# Fitting a helical minibinder to the strands of a phage protein

A surface made of β-strands poses a mixed chemical problem. Exposed hydrophobic side chains lie among serines, glycines and charged residues, so a binder must cover the nonpolar patches while finding partners for the polar groups it removes from water. Here that surface belongs to a virion structural protein from an unclassified member of the Caudoviricetes, and the binder is a 64-residue helical miniprotein.

Target sequence: MATVFKSINSRVIGTTPVKISNYNVPASTTATVIGFSVANLLIASVNVDVYVNDGTNNIYIVKNAPIIQGSSLVLVGGDQKLVLMPGYSLYIVSSTAASIDAYVSLMESS

Starting binder: SEAYRERVRQRAILQHLEQTAKFVKKEGDPELFEMFLASLKDVPGISPETEAKARKMAIEIWNQ

In silico complex, binder last:
């Protein structure tokens, strides 16, 4: 059994949904997200959708969530955890082209 | 501007790592802390200056 710490990201995300870092949780692995932040790169407010794909369904963490200019939205931080099962992936999309970066810290346990 | 965007990126990375460092402190596992510290050089897009700040911050939080 092993624990692996990973940082994954996607940068300059726009209006087309992006699978963060093209990452899928490996087989026989549980990923525990311990940090997840979205930064607004623009001087204008944007809205973001963030969801988990479980292989079949999209399960939204936030939908149409505003991020004020020059600010970040913390989806997972402090005491919070988000557990992802094998094959799960994270998606994000913005209301505005080339507007956001996403940063994720996770631990894989296998 | 690209300079503005880069400053926002580095600030966002540091803020994100602060949240992660707080989780690591709360877990209290020294091996997890060492893995976290080792991971800082591999954070995509991190500048050398931000990596140094993040390392100092993580150690400070750990020792609180």
């Amino acid at each position: 059994m092993a624990t692996v710490f990973k940082s994954i990201n996607s940068r300059v995300i726009g209006t087309t949904p992006v699978k963060i870092s093209n990452y899928n949780v490996p087989a026989s692995t549980t990923a525990t997200v311990i940090g997840f932040s979205v930064a607004n790169l623009l001087i204008a407010s944007v809205n973001v959708d963030v969801y988990v794909n479980d292989g079949t369904n999209n399960i939204y963490i936030v939908k149409n969530a505003p991020i004020i200019q020059g600010s970040s939205l913390v989806l997972v931080g402090g005491d919070q955890k988000l557990v992802l099962m094998p094959g799960y992936s994270l998606y994000i999309v913005s209301s505005t082209a080339a507007s956001i970066d996403a940063y994720v810290s996770l631990m894989e346990s296998s | 501007s690209e300079a503005y965007r880069e400053r926002v990126r580095q600030r966002a990375i540091l803020q994100h790592l602060e949240q992660t460092a707080k989780f690591v402190k709360k877990e209290g596992d020294p091996e997890l802390f060492e893995m976290f510290l080792a991971s800082l050089k591999d954070v995509p897009g991190i500048s050398p200056e931000t990596e140094a700040k993040a390392r100092k911050m993580a150690i400070e939080i750990w020792n609180q």

All structures and changes in binding described here are computed predictions, unconfirmed by measurement. Each variant is compared with the parent sequence, meaning the best design up to that point.

## The first helix and its flanking contacts

The first variant has isoleucine in place of Val8 and leucine in place of Phe23. Both lie in the binder's first helix, where Val8 rests against target Leu41 and Phe23 against target Ile34, Lys81 and Met107. Relative to the parent sequence, predicted binding is about equivalent, and neither substitution is kept. Ile8 additionally reaches target Gly70, while Leu23 trades target Met107 for Gly78. Both positions stay hydrophobic, which may explain the tolerance.

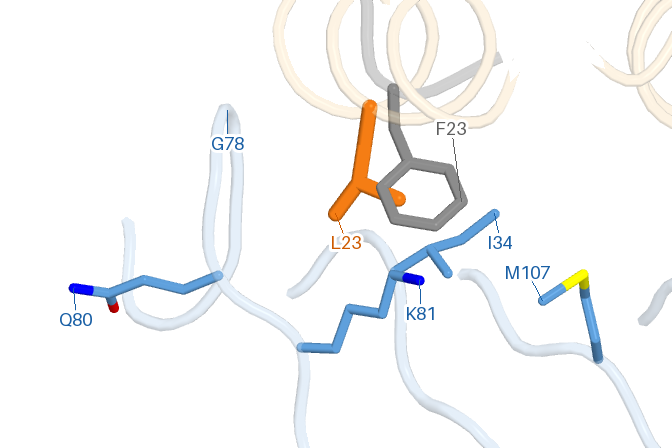
Leucine in place of Phe23 near target Ile34, Gly78, Lys81 and Met107, with the old side chain gray, the new one orange and target residues blue. In every panel, a dashed line is a polar contact in that particular model; the text counts only contacts that most of the models share.

Next come lysine in place of Arg9 and isoleucine in place of Leu32. Arg9 forms a salt bridge with target Asp101 and lies against target Leu41 and the like-charged Arg11. Leu32, in the second helix, touches target Phe5 and Met107. The pair is predicted to leave the binder far less able to bind. No reliable bound arrangement emerges, so contacts cannot show whether the lost guanidinium group or the shifted side-chain branch is responsible.

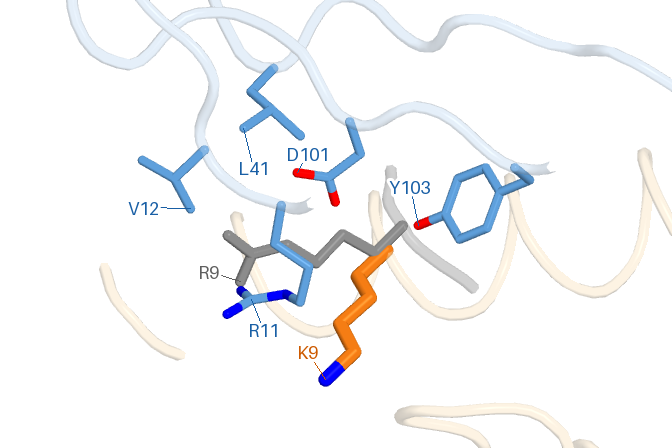
Lysine in place of Arg9, with target Arg11, Leu41, Asp101 and Tyr103.

Phenylalanine in place of Tyr4 removes the hydroxyl from a ring that meets target Ile43 at the start of the first helix. The computed binding verdict is neutral, and the parent stays. Phe4 keeps that contact and adds target Gly70, suggesting that the ring alone suffices here.

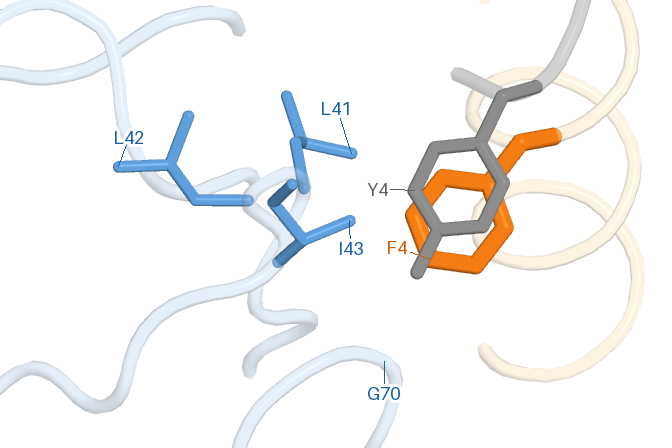
Phenylalanine in place of Tyr4, with target Leu41, Ile43 and Gly70.

## The center of the strand surface

Phenylalanine in place of His16 alters the middle of the first helix. The histidine covers target Gly35, Ser37, Tyr103 and Val104 and hydrogen-bonds to target Ser105. Modelling indicates impaired binding. Phe16 occupies much the same area, but its ring cannot make that hydrogen bond. Covering a serine hydroxyl without offering it a partner is a plausible cost.

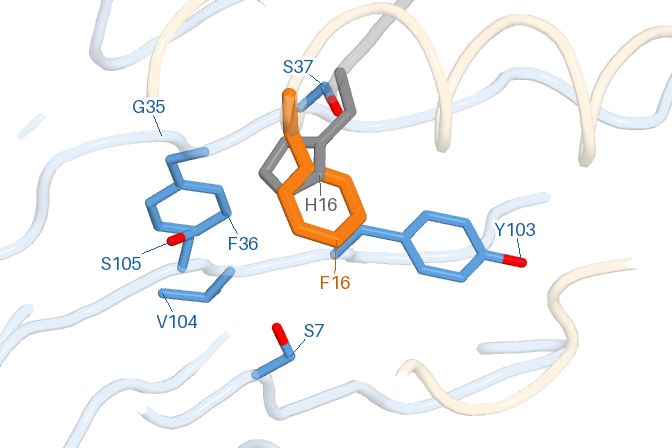
Phenylalanine in place of His16, with target Gly35, Ser37, Tyr103 and Ser105.

Another variant carries lysine in place of Val8, beside target Leu41, and tryptophan in place of Phe23, beside target Ile34, Lys81 and Met107. This binder is expected to engage the target less tightly than the parent does. Its placement is uncertain, so the cause is unresolved, although a charge at a hydrophobic contact and a larger ring could each interfere.

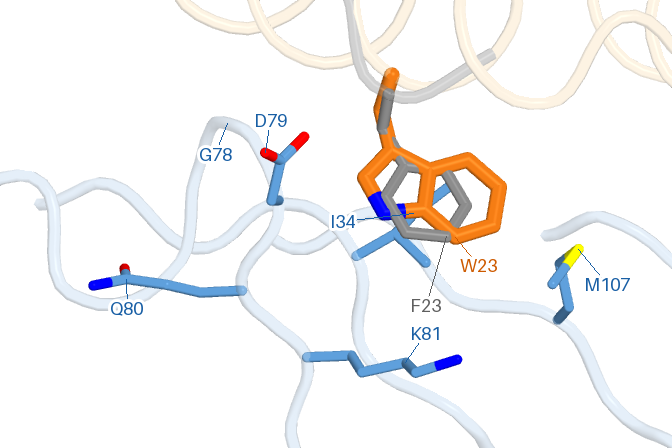
Tryptophan in place of Phe23, with target Ile34, Asp79, Lys81 and Met107.

Alanine in place of Gln19 shortens a first-helix residue that touches target Gly77 and hydrogen-bonds to the backbone of target Gly78. Variant and parent come out about equal in predicted binding, so glutamine remains. Ala19 bonds to Gly78 through its own backbone, and binder Glu27 gains a salt bridge with target Lys81. The long side chain appears dispensable in this setting.

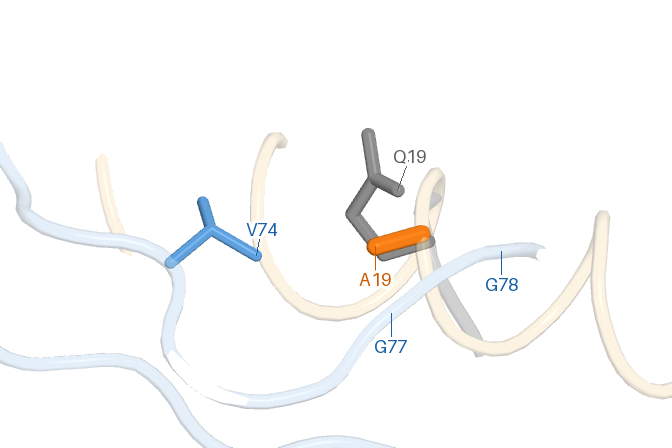
Alanine in place of Gln19, with target Val74, Gly77 and Gly78.

Threonine in place of His16 is paired with isoleucine in place of Phe36. His16 is the central residue bonded to target Ser105, while Phe36, in the second helix, leans on target Phe5. The prediction is a binder far better able to bind, and this variant becomes the parent sequence. Thr16 still touches target Gly35, Tyr103 and Val104 but hydrogen-bonds to target Ser37, and Ile36 stays on Phe5. A compact residue with both a methyl and a hydroxyl may suit this partly polar center, although the two substitutions cannot be credited separately.

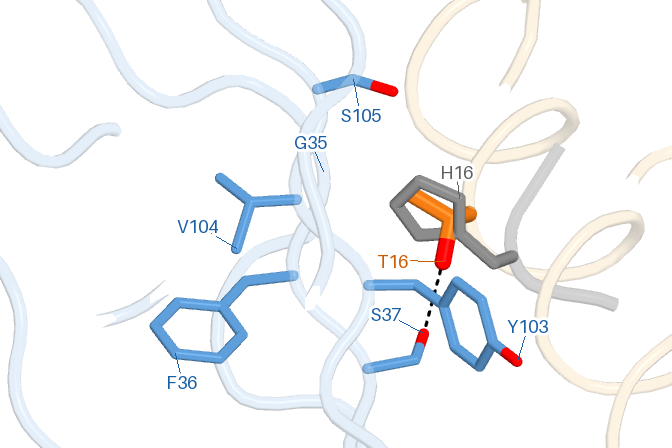
Threonine in place of His16, with target Gly35, Ser37, Tyr103 and Ser105.

On this background, histidine in place of Thr16 comes with valine in place of Phe23. The threonine bonds to target Ser37, and the phenylalanine now touches target Ile34 and Lys81. For this pair, the predicted verdict is unfavorable. His16 returns to target Ser105, and Val23 reaches only Ile34. The exchanged hydrogen bond, the reduced hydrophobic cover or both could account for the decline.

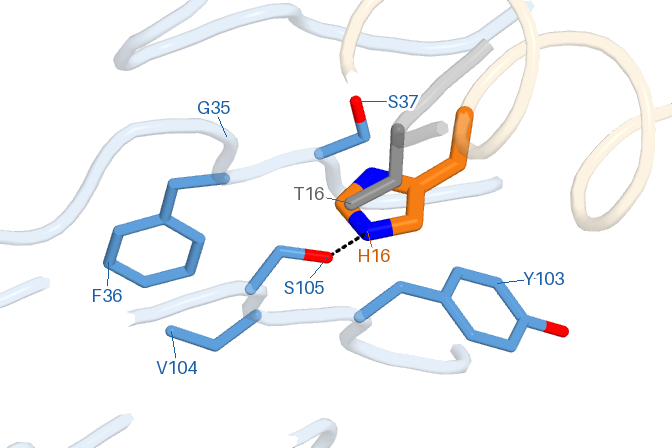
Histidine in place of Thr16, with target Gly35, Ser37, Tyr103 and Ser105.

## The rim of the interface

Phenylalanine in place of Tyr4 is tried in the current parent, where the tyrosine touches target Ile43 and also hydrogen-bonds to the backbone of target Gly70. The calculation gives essentially unaltered binding, and the substitution is not adopted. Phe4 lies against both target residues without the hydrogen bond, which therefore seems to contribute little.

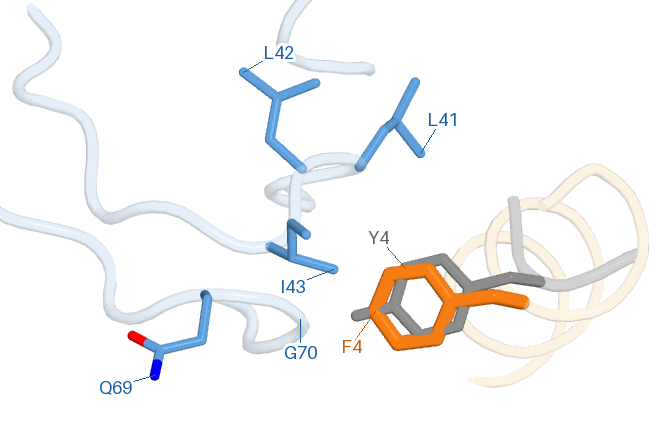
Phenylalanine in place of Tyr4, with target Ile43, Gln69 and Gly70.

Leucine in place of Val43 lengthens a residue in the loop after the binder's second helix, where valine rests on target Ser7. The resulting binder is predicted to hold the target less tightly than the parent does. Despite its extra carbon, Leu43 only grazes target Phe5 and Ser7, and binder Pro44 loses its own contact with Ser7. The shorter valine probably lets the loop settle more closely.

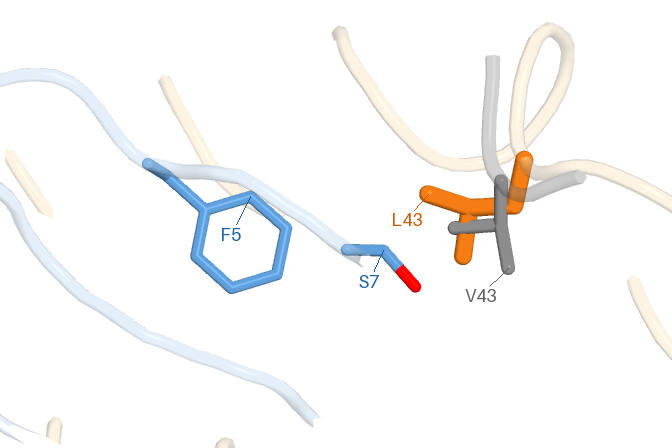
Leucine in place of Val43, with target Phe5 and Ser7.

## The central serines and their neighbors

Serine in place of Thr16 and histidine in place of Gln19 change adjacent helical turns. Both parent residues touch target Gly35 and hydrogen-bond to target Ser37. Gln19 also meets target Val74 and Gly77 and bonds to the backbone of target Phe36. Against the parent, computed binding is far worse. No dependable complex is available to explain this, but losing the threonine methyl or adding a rigid ring could disturb the fit.

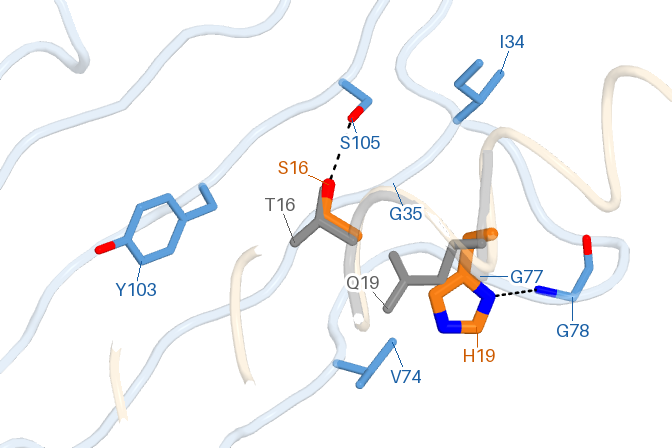
Histidine in place of Gln19 and serine in place of Thr16, with target Gly35, Val74, Gly77 and Tyr103.

The next variant has tryptophan in place of Thr16, the partner of target Ser37, and histidine in place of Pro44, a loop residue touching target Ser7. It is expected to be far less capable of binding. Trp16 spreads onto target Ser7 and Ser105, bonding to Ser105 instead of Ser37, while His44 meets target Asn9. Binder Ala12 loses target Tyr103, and binder Val43 loses Ser7. The large indole may prop its neighbors away, though removing proline could also reshape the loop.

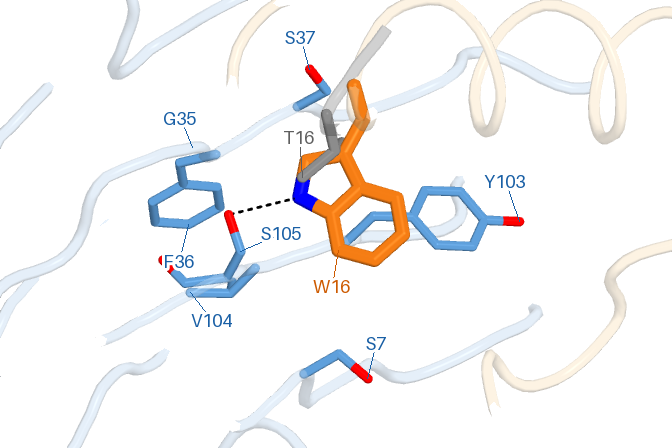
Tryptophan in place of Thr16, with target Ser7, Ser37, Tyr103 and Ser105.

Alanine in place of Thr20 trims a first-helix residue that contacts target Phe5 and Ile34 and hydrogen-bonds to target Ser105. The modelled verdict is favorable, and the variant becomes the parent sequence. Of these partners Ala20 keeps only Ile34, while binder Met35 gains target Val4. The contacts alone do not explain the improvement. Alanine favors helices more than threonine does, and the lost hydrogen bond may not have repaid the cost of burying a hydroxyl.

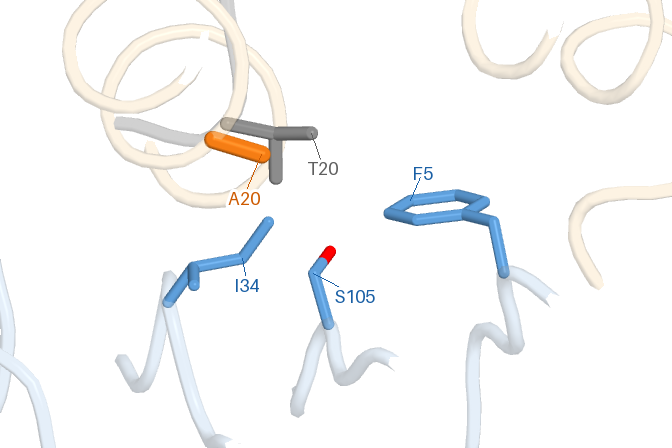
Alanine in place of Thr20, with target Phe5, Ile34 and Ser105.

## The aromatic patches and the target's loops

Methionine in place of Arg9 accompanies tyrosine in place of Ile13. Arg9 pairs with target Asp101 close to target Arg11, and Ile13, a turn along the helix, lies against target Tyr103. The model reports greatly impaired binding. It yields no trustworthy geometry, but methionine cannot form the salt bridge, and tyrosine may crowd Tyr103. Any relief of repulsion from Arg11 appears insufficient to compensate.

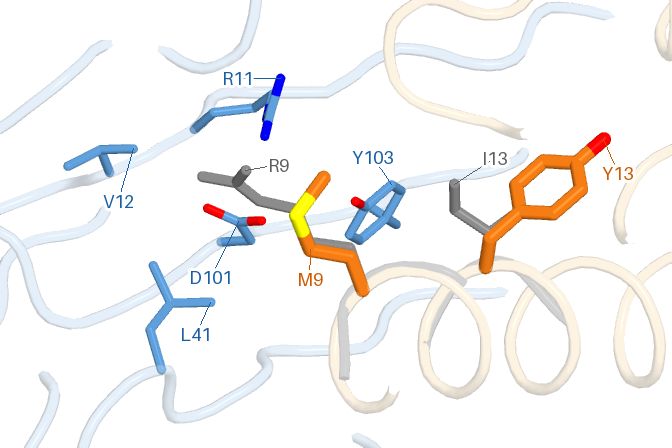
Methionine in place of Arg9 and tyrosine in place of Ile13, with target Arg11, Asp101 and Tyr103.

Phenylalanine in place of Gln19 is combined with isoleucine in place of Pro44. In this parent, Gln19 touches target Val74 and Gly77, and Pro44 touches target Ser7. The binder bearing both is predicted to engage far less tightly. Its contacts cannot be assigned with confidence. An aromatic ring may fit poorly beside the target's glycine loop, or the binder's loop may need proline's rigidity.

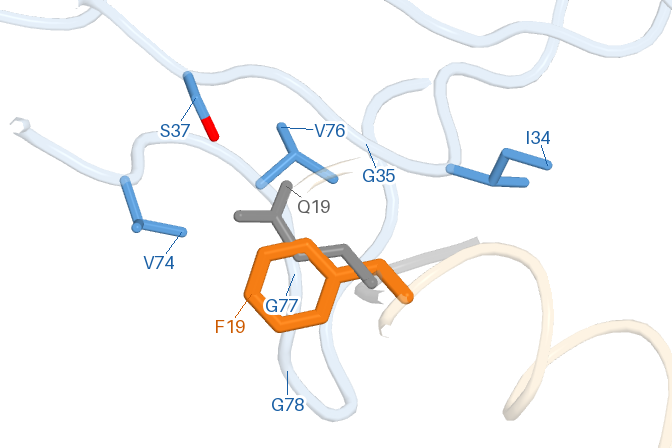
Phenylalanine in place of Gln19, with target Val74, Val76, Gly77 and Gly78.

Phenylalanine in place of Tyr4 now comes with phenylalanine in place of Ile36. Tyr4 meets target Ile43 and bonds to the backbone of target Gly70, while Ile36 rests on target Phe5. Compared with the parent, predicted binding is better, and both substitutions are carried forward. Phe4 only brushes target Leu41 and Gly70, and binder Phe36 sits against Phe5. Elsewhere, binder Arg9 gains contact with target Arg11 and Tyr103, and binder Gln15 bonds to target Ser72. The restored aromatic pairing may help, since Phe4 alone is neutral in earlier parents, but neither substitution is isolated on this background.

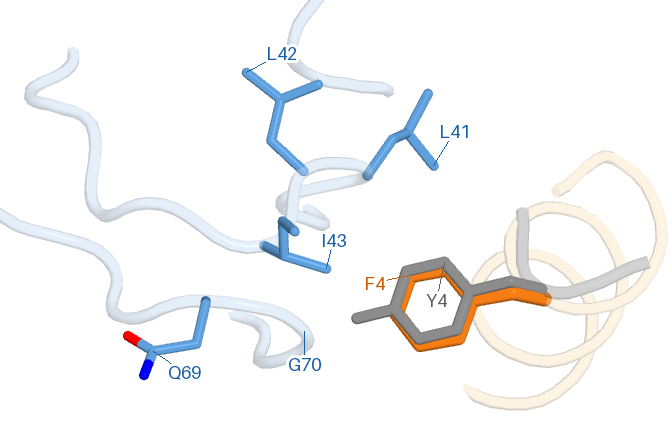
Phenylalanine in place of Tyr4, with target Leu41, Ile43 and Gly70.

Glycine in place of Ala12 removes a methyl group through which the first helix touches target Tyr103. This is predicted to leave the binder less able to bind, so alanine stays. Gly12 scarcely reaches the ring, and binder Arg9 loses its salt bridge with target Asp101. Poorer packing and a more flexible helix are both likely contributors.

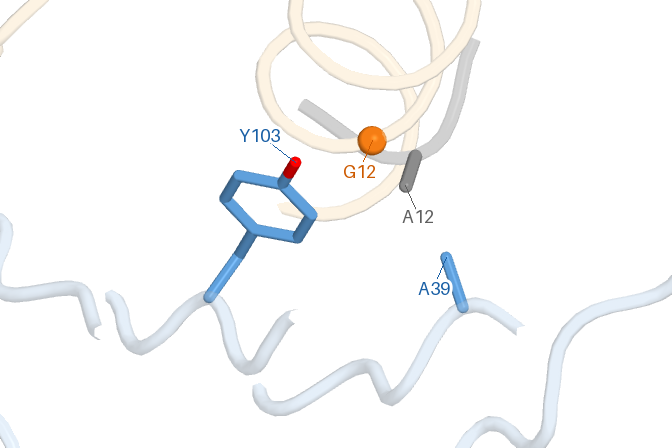
Glycine in place of Ala12, with target Ala39 and Tyr103.

## The interface as a whole

The best design has phenylalanine in place of Tyr4, threonine in place of His16 and alanine in place of Thr20, with its original Phe36 restored. Its predicted binding is far better than that of the starting binder, and its interface is modelled with confidence.

Final binder: SEAFRERVRQRAILQTLEQAAKFVKKEGDPELFEMFLASLKDVPGISPETEAKARKMAIEIWNQ

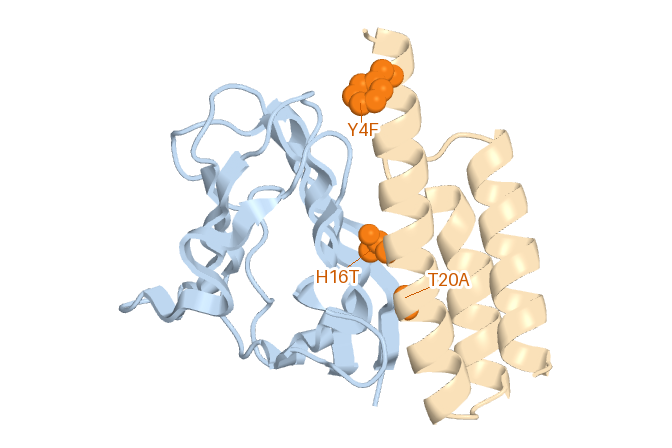
The whole final complex, with the target pale blue, the binder pale orange and the side chains that differ from the start as orange spheres.

The predictions favor a first helix with small side chains facing the target's strands: Ala12 against Tyr103, Thr16 bonded to Ser37, and Ala20 against Ile34. Larger residues flank this center. The favored binder keeps Arg9 and Lys26 for salt bridges with target Asp101 and Asp79, and Ile13 for packing against target Tyr103. Its hydrophobic Phe23, Leu32, Met35 and Phe36 cover the target patch formed by Phe5, Ile34 and Met107, while the compact Val43 and Pro44 rest on target Ser7. Binder position 4 accepts either tyrosine or phenylalanine.

Single substitutions argue against glycine at binder position 12, phenylalanine at 16 and leucine at 43. With less certainty, because the evidence comes from pairs, the predictions also disfavor tryptophan or serine at 16, rings at 19, and replacement of Arg9 or Pro44.